The target is a CREG-like beta-barrel domain-containing protein from Bradymonadales, a group of bacteria, and the sequence shown may be one domain of a longer chain. The binder is a nanobody, a single antibody domain that reaches its target mainly through three loops, CDR1 to CDR3. Both chains are numbered sequentially from their first residue, so the nanobody numbers do not follow an antibody scheme.

Target sequence: MVECEKESGELEELRSEARALLKEARTGVLATLGRAEGTPYASVVDVAGAPKGGDLLLLLSDLAEHTRNLRVDARASVVVADAQGEGEVLERGRASFQGRVESVRGEALEALREHYLRCHPQARGYVGFADFNLYVLRVDRVRFVAGFGRMGWIEGEVWHALTED

Starting nanobody: QVQLQESGGGLVQAGGSLRLSCAAAGRTFEIQYVGWFRQAPGKEREFVGTMNWIADETYYADSVKGRFIISRDNAKNTVYLQMNSLKPEDTAVYYCAAFVFIEGGDKFTLYWGQGTQVTVSS

Backbone model:
Amino acid sequence: MVECEKESGELEELRSEARALLKEARTGVLATLGRAEGTPYASVVDVAGAPKGGDLLLLLSDLAEHTRNLRVDARASVVVADAQGEGEVLERGRASFQGRVESVRGEALEALREHYLRCHPQARGYVGFADFNLYVLRVDRVRFVAGFGRMGWIEGEVWHALTED
Amino acid sequence: QVQLQESGGGLVQAGGSLRLSCAAAGRTFEIQYVGWFRQAPGKEREFVGTMNWIADETYYADSVKGRFIISRDNAKNTVYLQMNSLKPEDTAVYYCAAFVFIEGGDKFTLYWGQGTQVTVSS
Repeated sequence: MVECEKESGELEELRSEARALLKEARTGVLATLGRAEGTPYASVVDVAGAPKGGDLLLLLSDLAEHTRNLRVDARASVVVADAQGEGEVLERGRASFQGRVESVRGEALEALREHYLRCHPQARGYVGFADFNLYVLRVDRVRFVAGFGRMGWIEGEVWHALTED
Repeated sequence: QVQLQESGGGLVQAGGSLRLSCAAAGRTFEIQYVGWFRQAPGKEREFVGTMNWIADETYYADSVKGRFIISRDNAKNTVYLQMNSLKPEDTAVYYCAAFVFIEGGDKFTLYWGQGTQVTVSS
């Protein structure tokens, strides 16, 4: 019983850090798989944490290389660093989100798009063009790094439970 | 690498019209979109409208749709904002912005002009 309470304290600290990173996330590096031989392709993208849960929102052009890659192979990863952290990059918190990207459709689209636009107001300048669509990275697992010596893998079920309010 | 210069701002009475210009220079072949944003005193910068640099596709904020028209003069690398039926609420500094994809980093970098003041008196 005592060991469970110690792990609960560390888990709660991890939960707090994960929620903060997700809430403040604005820019990330998106990794996709090249269409010919599956070669990794990395690109800088704007991101927003979904308003509920631990998934990430992306507004992507249909013409972009990463979007064309995702249509053939939806597997992707996004790295997000603590944008408000101080000190050297290696001393700041960051997370690598692994999962699959799918388009946002149906009744959820309008609300999630408005949430994304609140995070990225300048995107109002291009969200209305036909080649832009809203996507979600459905997170399967997260590599969370909180500086030197503090790191771990979080499986998707745990991650979503951590980031549920 | 892209320079923008706005002009055409000024004082106008409500119901009047004004045309703003945004002249682009430098590596203009990299521009995907050119748009207009505005910022009233004490408020956040807000979207007004954008135009595809290559095509005739335009997109406007609801607050200006039907009153503002974006057009382009390809020979002069210039985008215009024709503002009609102006209201006091349109008073703001108007900024031109160029949306440029950075090769290798599939997101827009924005280049901004210096802004031009538009004042609509009642």

The site on the target has two characters. One part is greasy and aromatic: Tyr126, Phe129 and Phe132, with the small residues Gly125 and Gly128 close by. The other is more polar, with Tyr41, Ser43, Asp46 and His66. Gln122 and Arg124 add further polar surface from a helix.

In the starting model, the nanobody's Tyr33 (CDR1) sits against all three target aromatics. Thr50, Glu57 and Tyr59 (CDR2) cover the stretch from Gly125 to Phe129. In CDR3, Phe99 and Phe108 meet the aromatic patch, while Asp106 and Lys107 face the polar side. Framework residue Phe47 rests on Arg124 and Gly125.

Nothing here has been measured in a laboratory: the structures are modelled, and each effect is called from how a structure prediction model rates the interface. Each round applies one or more mutations to the template, the best design so far.

Round 1: Thr50→His

Thr50 is a small CDR2 residue. Its side chain hydrogen-bonds to the backbone of the target's Gly125, and it also touches Phe129. The mutation puts a larger, aromatic imidazole ring in its place.

The mutation is predicted to be deleterious, so the template stays as it is. The model no longer places the nanobody with confidence, which leaves no new contacts to read. A likely reason is size: histidine is bulkier than threonine at a spot that lies directly on a glycine.

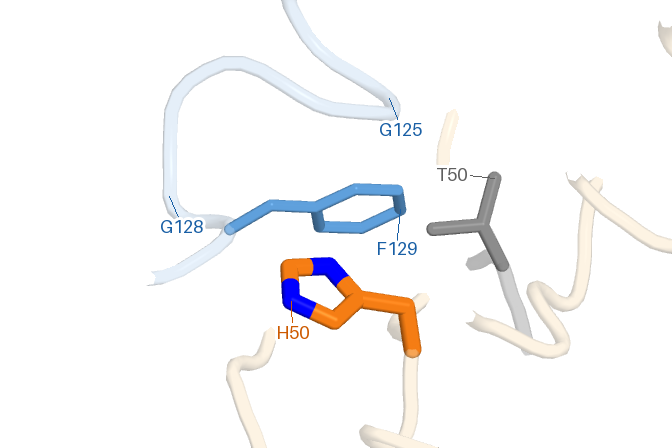
Thr50→His beside the target's Gly125, Gly128 and Phe129, with the old side chain in gray, the new one in orange and the target in blue. These views use one predicted model apiece and draw its polar contacts as dashes; a bond that most other predictions lack is treated as absent in the text.

Round 2: Glu103→Arg, Gly104→Glu and Phe108→Ile

Three CDR3 mutations arrive together. Glu103 has no steady contact with the target, and Gly104 only grazes Tyr41, Ala42 and Ser43. Phe108 is well engaged, lying against Tyr126 and Phe132.

The trio outperforms the template in silico and becomes the new template. Ile108 keeps both of Phe108's aromatic neighbors, while Arg103 and Glu104 make no steady contact. Isoleucine is still greasy, which probably lets it stay in this patch, but the contacts do not explain the gain, and it cannot be assigned to any one of the three.

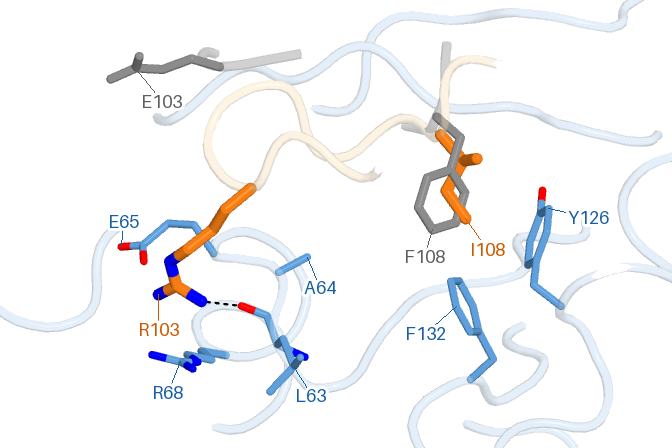
Phe108→Ile and Glu103→Arg, shown with the target's Leu63, Ala64, Glu65, Arg68, Tyr126 and Phe132.

Round 3: Asn52→Arg

Asn52, in CDR2, touches the target's Phe129. Arginine is longer and carries a positive charge.

The predicted effect is neutral, and the template is kept. Arg52 still touches Phe129 and adds a salt bridge with the target's Asp131, a natural pairing of opposite charges. Meanwhile, the nanobody's Tyr59 loses its own contact with Phe129. The gain and the loss may roughly cancel.

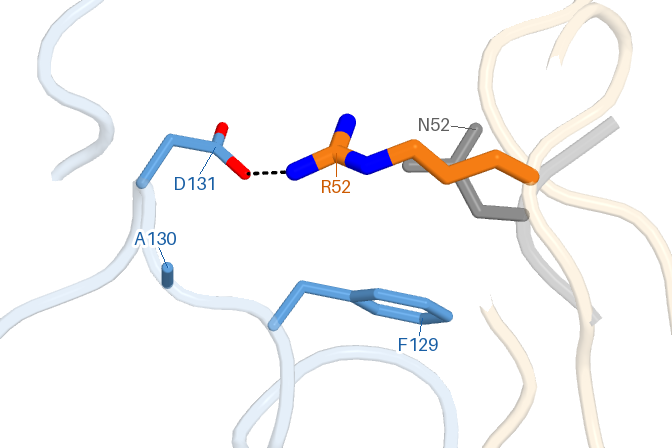
Asn52→Arg near the target's Phe129, Ala130 and Asp131.

Round 4: Tyr33→Trp, Arg103→Lys and Asp106→Glu

Tyr33 sits against Tyr126, Phe129 and Phe132. Arg103 has no steady contact. Asp106 hydrogen-bonds to Tyr41 and touches Ser43 and His66. Each mutation keeps the broad chemistry of the old residue: aromatic, positive and negative, in that order.

Together they are predicted to be severely damaging, and the template does not change. No reliable placement comes out of the model. Tryptophan and glutamate are both larger than the residues they replace, so crowding is a plausible cause, but the round cannot say which mutation is to blame.

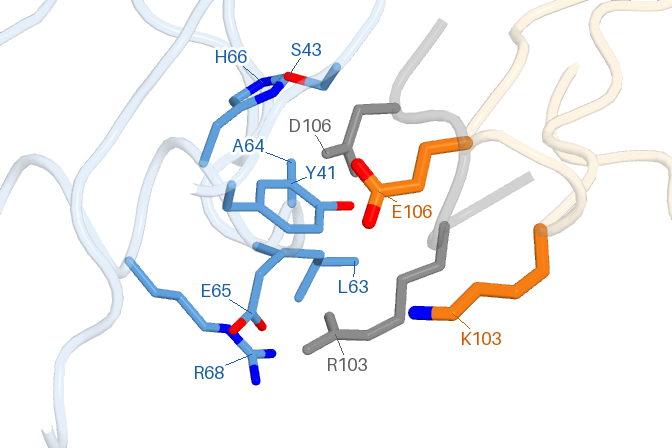
Asp106→Glu and Arg103→Lys, laid onto the earlier design's pose, with the target's Tyr41, Ser43, Leu63, Ala64, Glu65, His66 and Arg68.

Round 5: Glu57→Leu, Phe99→Ile and Phe101→Glu

Glu57 (CDR2) lies on Phe129. Phe99 (CDR3) touches Gly125 and Tyr126, and Phe101 (CDR3) touches Ser61. The set swaps a charge for a greasy side chain, an aromatic ring for a branched aliphatic one, and another ring for a charge.

This combination is expected to be a much weaker binder, and the template stands. Again the predicted pose is unreliable. Two aromatic rings leave CDR3 at once, which may cost greasy contact, though the separate contributions remain unknown.

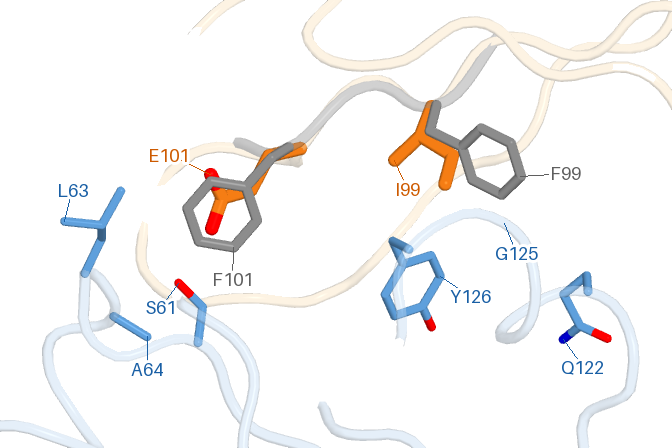
Phe99→Ile and Phe101→Glu, laid onto the earlier design's pose, with the target's Ser61, Leu63, Ala64, Gln122, Gly125 and Tyr126.

Round 6: Lys107→Arg

Lys107, in CDR3, rests against the target's Val44 and forms a salt bridge with Asp46. Arginine has the same positive charge on a different head group.

The mutation is predicted to be tolerated, with no real change, so lysine remains in the template. Arg107 reproduces both contacts. The positive charge facing Asp46 is probably what the two residues usefully share.

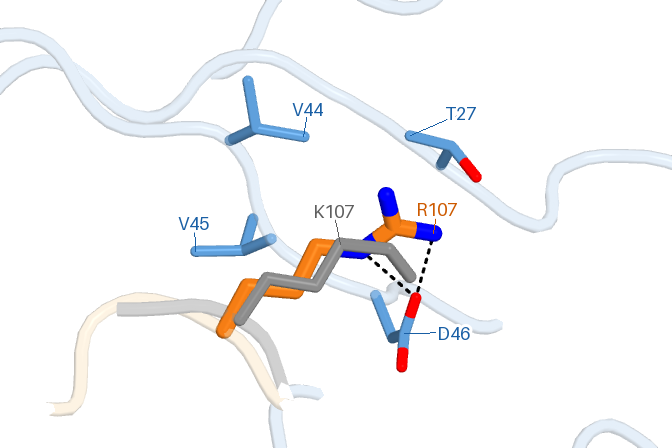
Lys107→Arg with the target's Thr27, Val44, Val45 and Asp46.

Round 7: Tyr33→His, Asp106→Trp and Ile108→Leu

Tyr33 still covers the three target aromatics, Asp106 still bonds to Tyr41 and touches Ser43 and His66, and Ile108 lies on Tyr126 and Phe132. The mutations bring in a smaller, more polar ring, a large uncharged one, and a close greasy relative of isoleucine.

The set underperforms in silico by a wide margin, and the template is unchanged. The model finds no dependable pose. Replacing a small acid with bulky tryptophan is one plausible source of trouble, but the three effects cannot be separated.

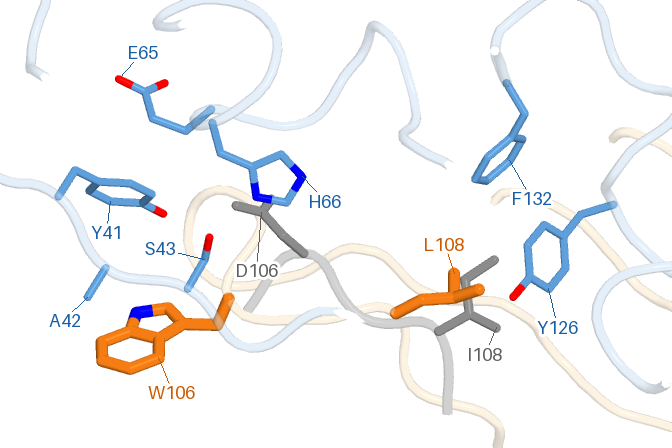
Asp106→Trp and Ile108→Leu near the target's Tyr41, Ala42, Ser43, Glu65, His66, Tyr126 and Phe132.

Round 8: Tyr59→Asp

Tyr59 (CDR2) looks busy. Its side chain hydrogen-bonds to the backbone of the target's Arg124, Tyr126, Val127 and Gly128, and it also touches Gly128 and Phe129. Aspartate is much smaller and negatively charged.

Even so, the predicted effect is neutral, and tyrosine stays in the template. Asp59 keeps only the contact with Phe129. The contacts do not explain why losing so many interactions costs so little, a reminder that a long contact list does not prove a residue is essential.

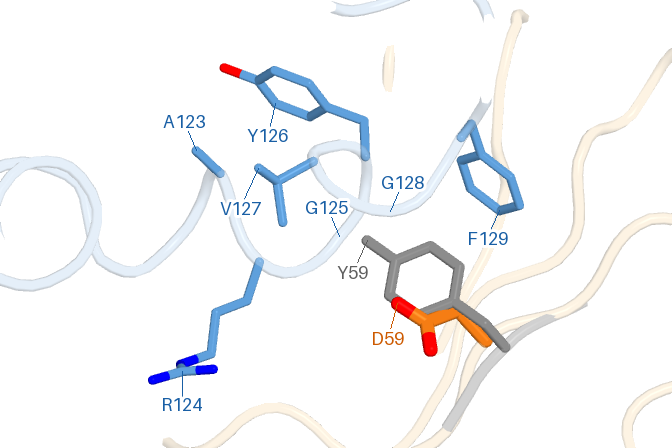
Tyr59→Asp with the target's Ala123, Arg124, Gly125, Tyr126, Val127, Gly128 and Phe129.

Round 9: Glu57→Tyr

Glu57 reaches the target only at Phe129. A tyrosine here would place a ring next to another ring, which looks attractive on paper.

The mutation is predicted to be strongly deleterious, and Glu57 is retained. The model loses confidence in how the partners fit together. Tyrosine's bulk may be more than this position can take.

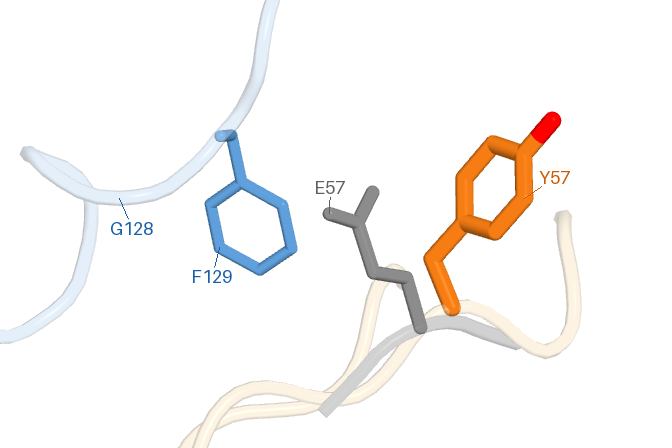
Glu57→Tyr beside the target's Gly128 and Phe129.

Round 10: Phe99→Leu

Phe99 touches Gly125 and Tyr126. Leucine is also greasy, but it has no aromatic ring.

On its own, this mutation is expected to make a far weaker binder, so Phe99 stays. No trustworthy pose emerges. Greasiness alone seems insufficient here; the flat aromatic ring probably matters next to Tyr126.

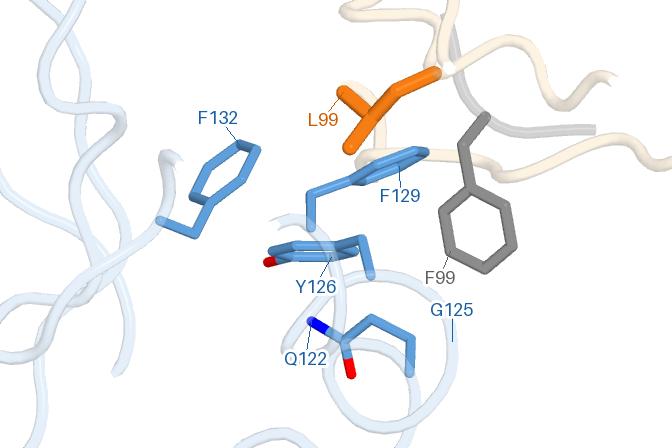
Phe99→Leu with the target's Gln122, Gly125, Tyr126, Phe129 and Phe132.

Round 11: Thr50→Arg

The template still has Thr50, bonded through its side chain to the backbone of Gly125 and touching Phe129. Arginine is long and positively charged.

The predicted effect is strongly negative, and threonine is kept. The pose cannot be trusted. As with histidine at this position, the new side chain is larger than threonine, and lack of room remains the simplest inference.

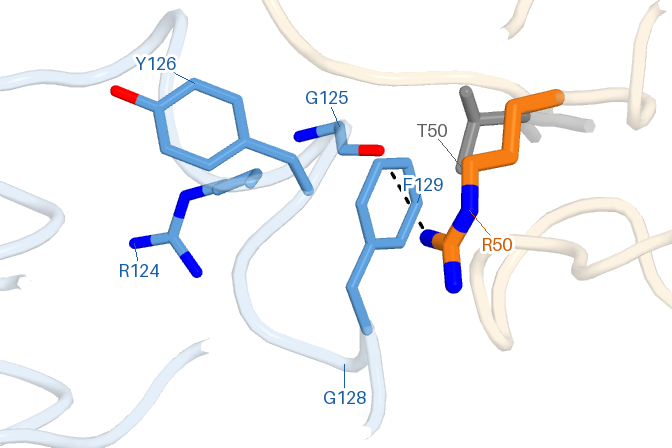
Thr50→Arg near the target's Arg124, Gly125, Tyr126, Gly128 and Phe129.

Round 12: Asp106→Asn

Asp106 bonds to Tyr41 and touches Ser43 and His66. Asparagine is nearly the same size but has no charge, so this is a fairly clean test of the acid.

The mutation is predicted to be damaging, and the template holds. Asn106 keeps the hydrogen bond to Tyr41 but exchanges Ser43 and His66 for Ala64. The negative charge itself probably helps in this polar corner.

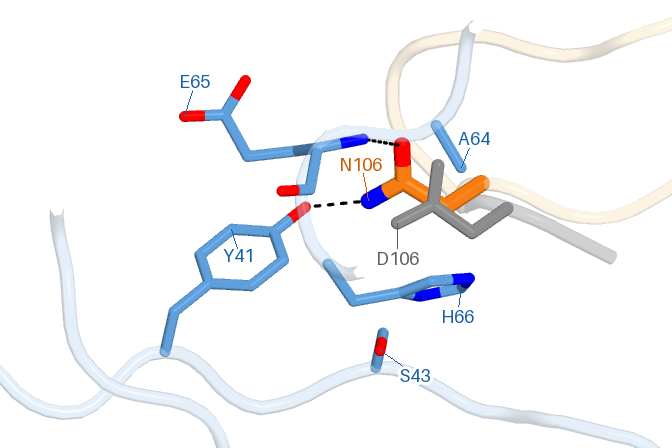
Asp106→Asn with the target's Tyr41, Ser43, Ala64, Glu65 and His66.

Round 13: Asp106→Tyr

The same aspartate, with the same contacts, now gives way to a large aromatic residue that is also uncharged.

This version underperforms the template in silico, and Asp106 remains. Tyr106 touches only Ser43, losing both the bond to Tyr41 and the contact with His66. Loss of the acid is again a reasonable explanation, with added bulk as a possible second factor.

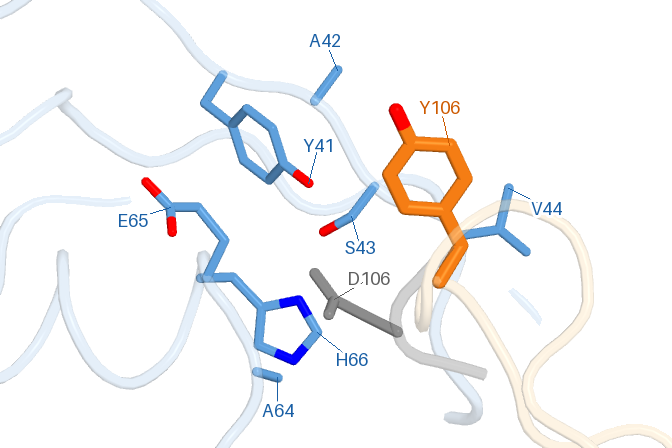
Asp106→Tyr near the target's Tyr41, Ala42, Ser43, Val44, Ala64, Glu65 and His66.

Round 14: Glu57→Ile

Glu57 lies on Phe129. Isoleucine removes the charge and offers a compact greasy surface instead.

The mutation is predicted to be neutral, and glutamate stays in the template. Ile57 keeps the contact with Phe129, and the nanobody's Tyr59 gains a side-chain hydrogen bond to the backbone of Gly125. The charge at position 57 therefore seems dispensable, probably because its only partner is a greasy ring.

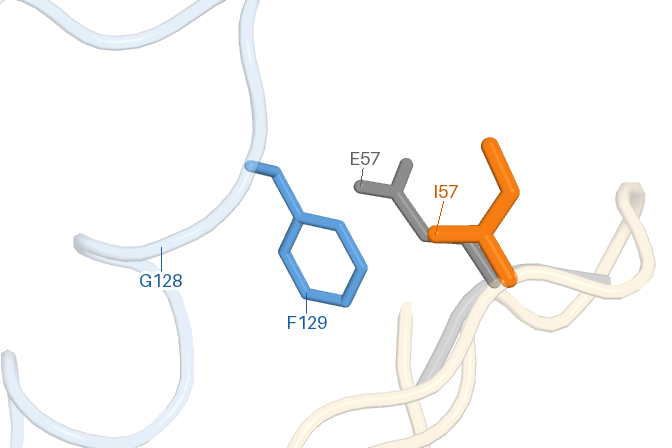
Glu57→Ile beside the target's Gly128 and Phe129.

Round 15: Tyr33→Phe

Tyr33 touches Tyr126, Phe129 and Phe132. Phenylalanine keeps the ring and drops only the hydroxyl.

The mutation is predicted to be highly advantageous, and Phe33 enters the template. It touches the same three aromatics. Elsewhere, Lys107 gains a backbone-to-backbone hydrogen bond with Val44, while Asp106 loses its bond to Tyr41 and its contact with His66. A purely greasy ring probably suits this aromatic patch better, though the contacts do not account for so large an effect.

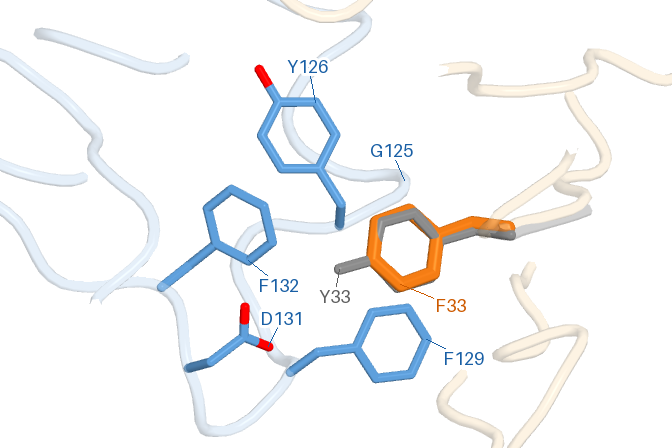
Tyr33→Phe with the target's Gly125, Tyr126, Phe129, Asp131 and Phe132.

Round 16: Leu110→Asp

Leu110, near the end of CDR3, touches the target's Gln122. Aspartate replaces a greasy side chain with a charged one.

The mutation is predicted to be beneficial, and Asp110 joins the template. It makes only slight contact with Gln122. Asp106 recovers its bond to Tyr41 and its contact with His66, while Lys107 loses the backbone bond to Val44. A polar side chain may simply suit the polar Gln122 better than leucine does.

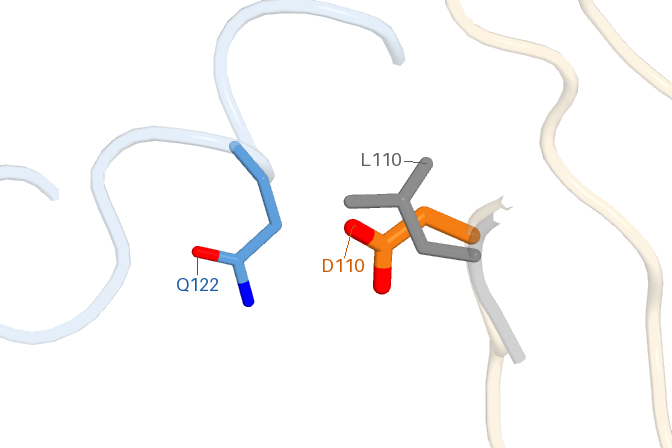
Leu110→Asp beside the target's Gln122.

The best design overall is this last template, which carries Tyr33→Phe, Glu103→Arg, Gly104→Glu, Phe108→Ile and Leu110→Asp. It is predicted to be a far stronger binder than the starting nanobody, and its modelled interface is confident.

Final nanobody: QVQLQESGGGLVQAGGSLRLSCAAAGRTFEIQFVGWFRQAPGKEREFVGTMNWIADETYYADSVKGRFIISRDNAKNTVYLQMNSLKPEDTAVYYCAAFVFIREGDKITDYWGQGTQVTVSS

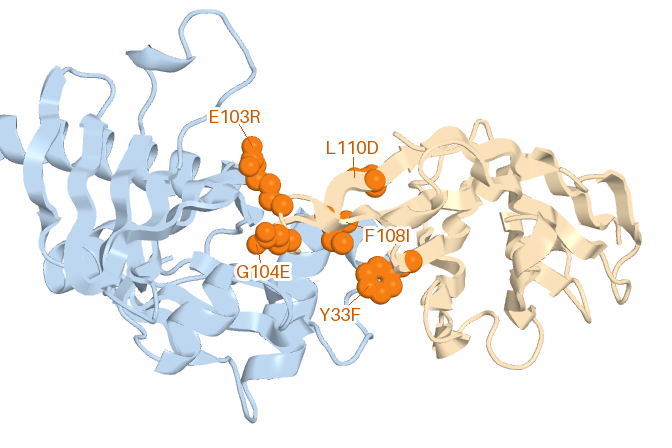
The whole final complex, with the target in pale blue, the binder in pale orange and the side chains that differ from the start as orange spheres.

What this target wants from a binder

The predictions favor a greasy, aromatic center. At position 33, phenylalanine facing Tyr126, Phe129 and Phe132 is the clearest preference; tryptophan and histidine appeared only in failed combinations, so their own effects are unknown. Position 99 favors phenylalanine, since leucine alone is strongly unfavorable. Position 108 accepts isoleucine within a helpful trio, but that does not prove it better than phenylalanine.

Beside Gly125, position 50 favors small threonine; histidine and arginine both do worse. Position 57 accepts glutamate or isoleucine, but not tyrosine. Positions 52 and 59 look forgiving in the single changes tried, even where contacts shift or vanish.

On the polar side, position 106 favors aspartate: asparagine and tyrosine each do worse, and glutamate was tried only in company. Position 107 favors a positive charge opposite Asp46, with lysine and arginine about equal. Near Gln122, aspartate at position 110 is preferred to leucine.

The main things to avoid are bulk at position 50, a large ring at position 57, and loss of the acid at 106 or the aromatic ring at 99. These are leanings of a model, and whether any of these designs really binds remains unknown.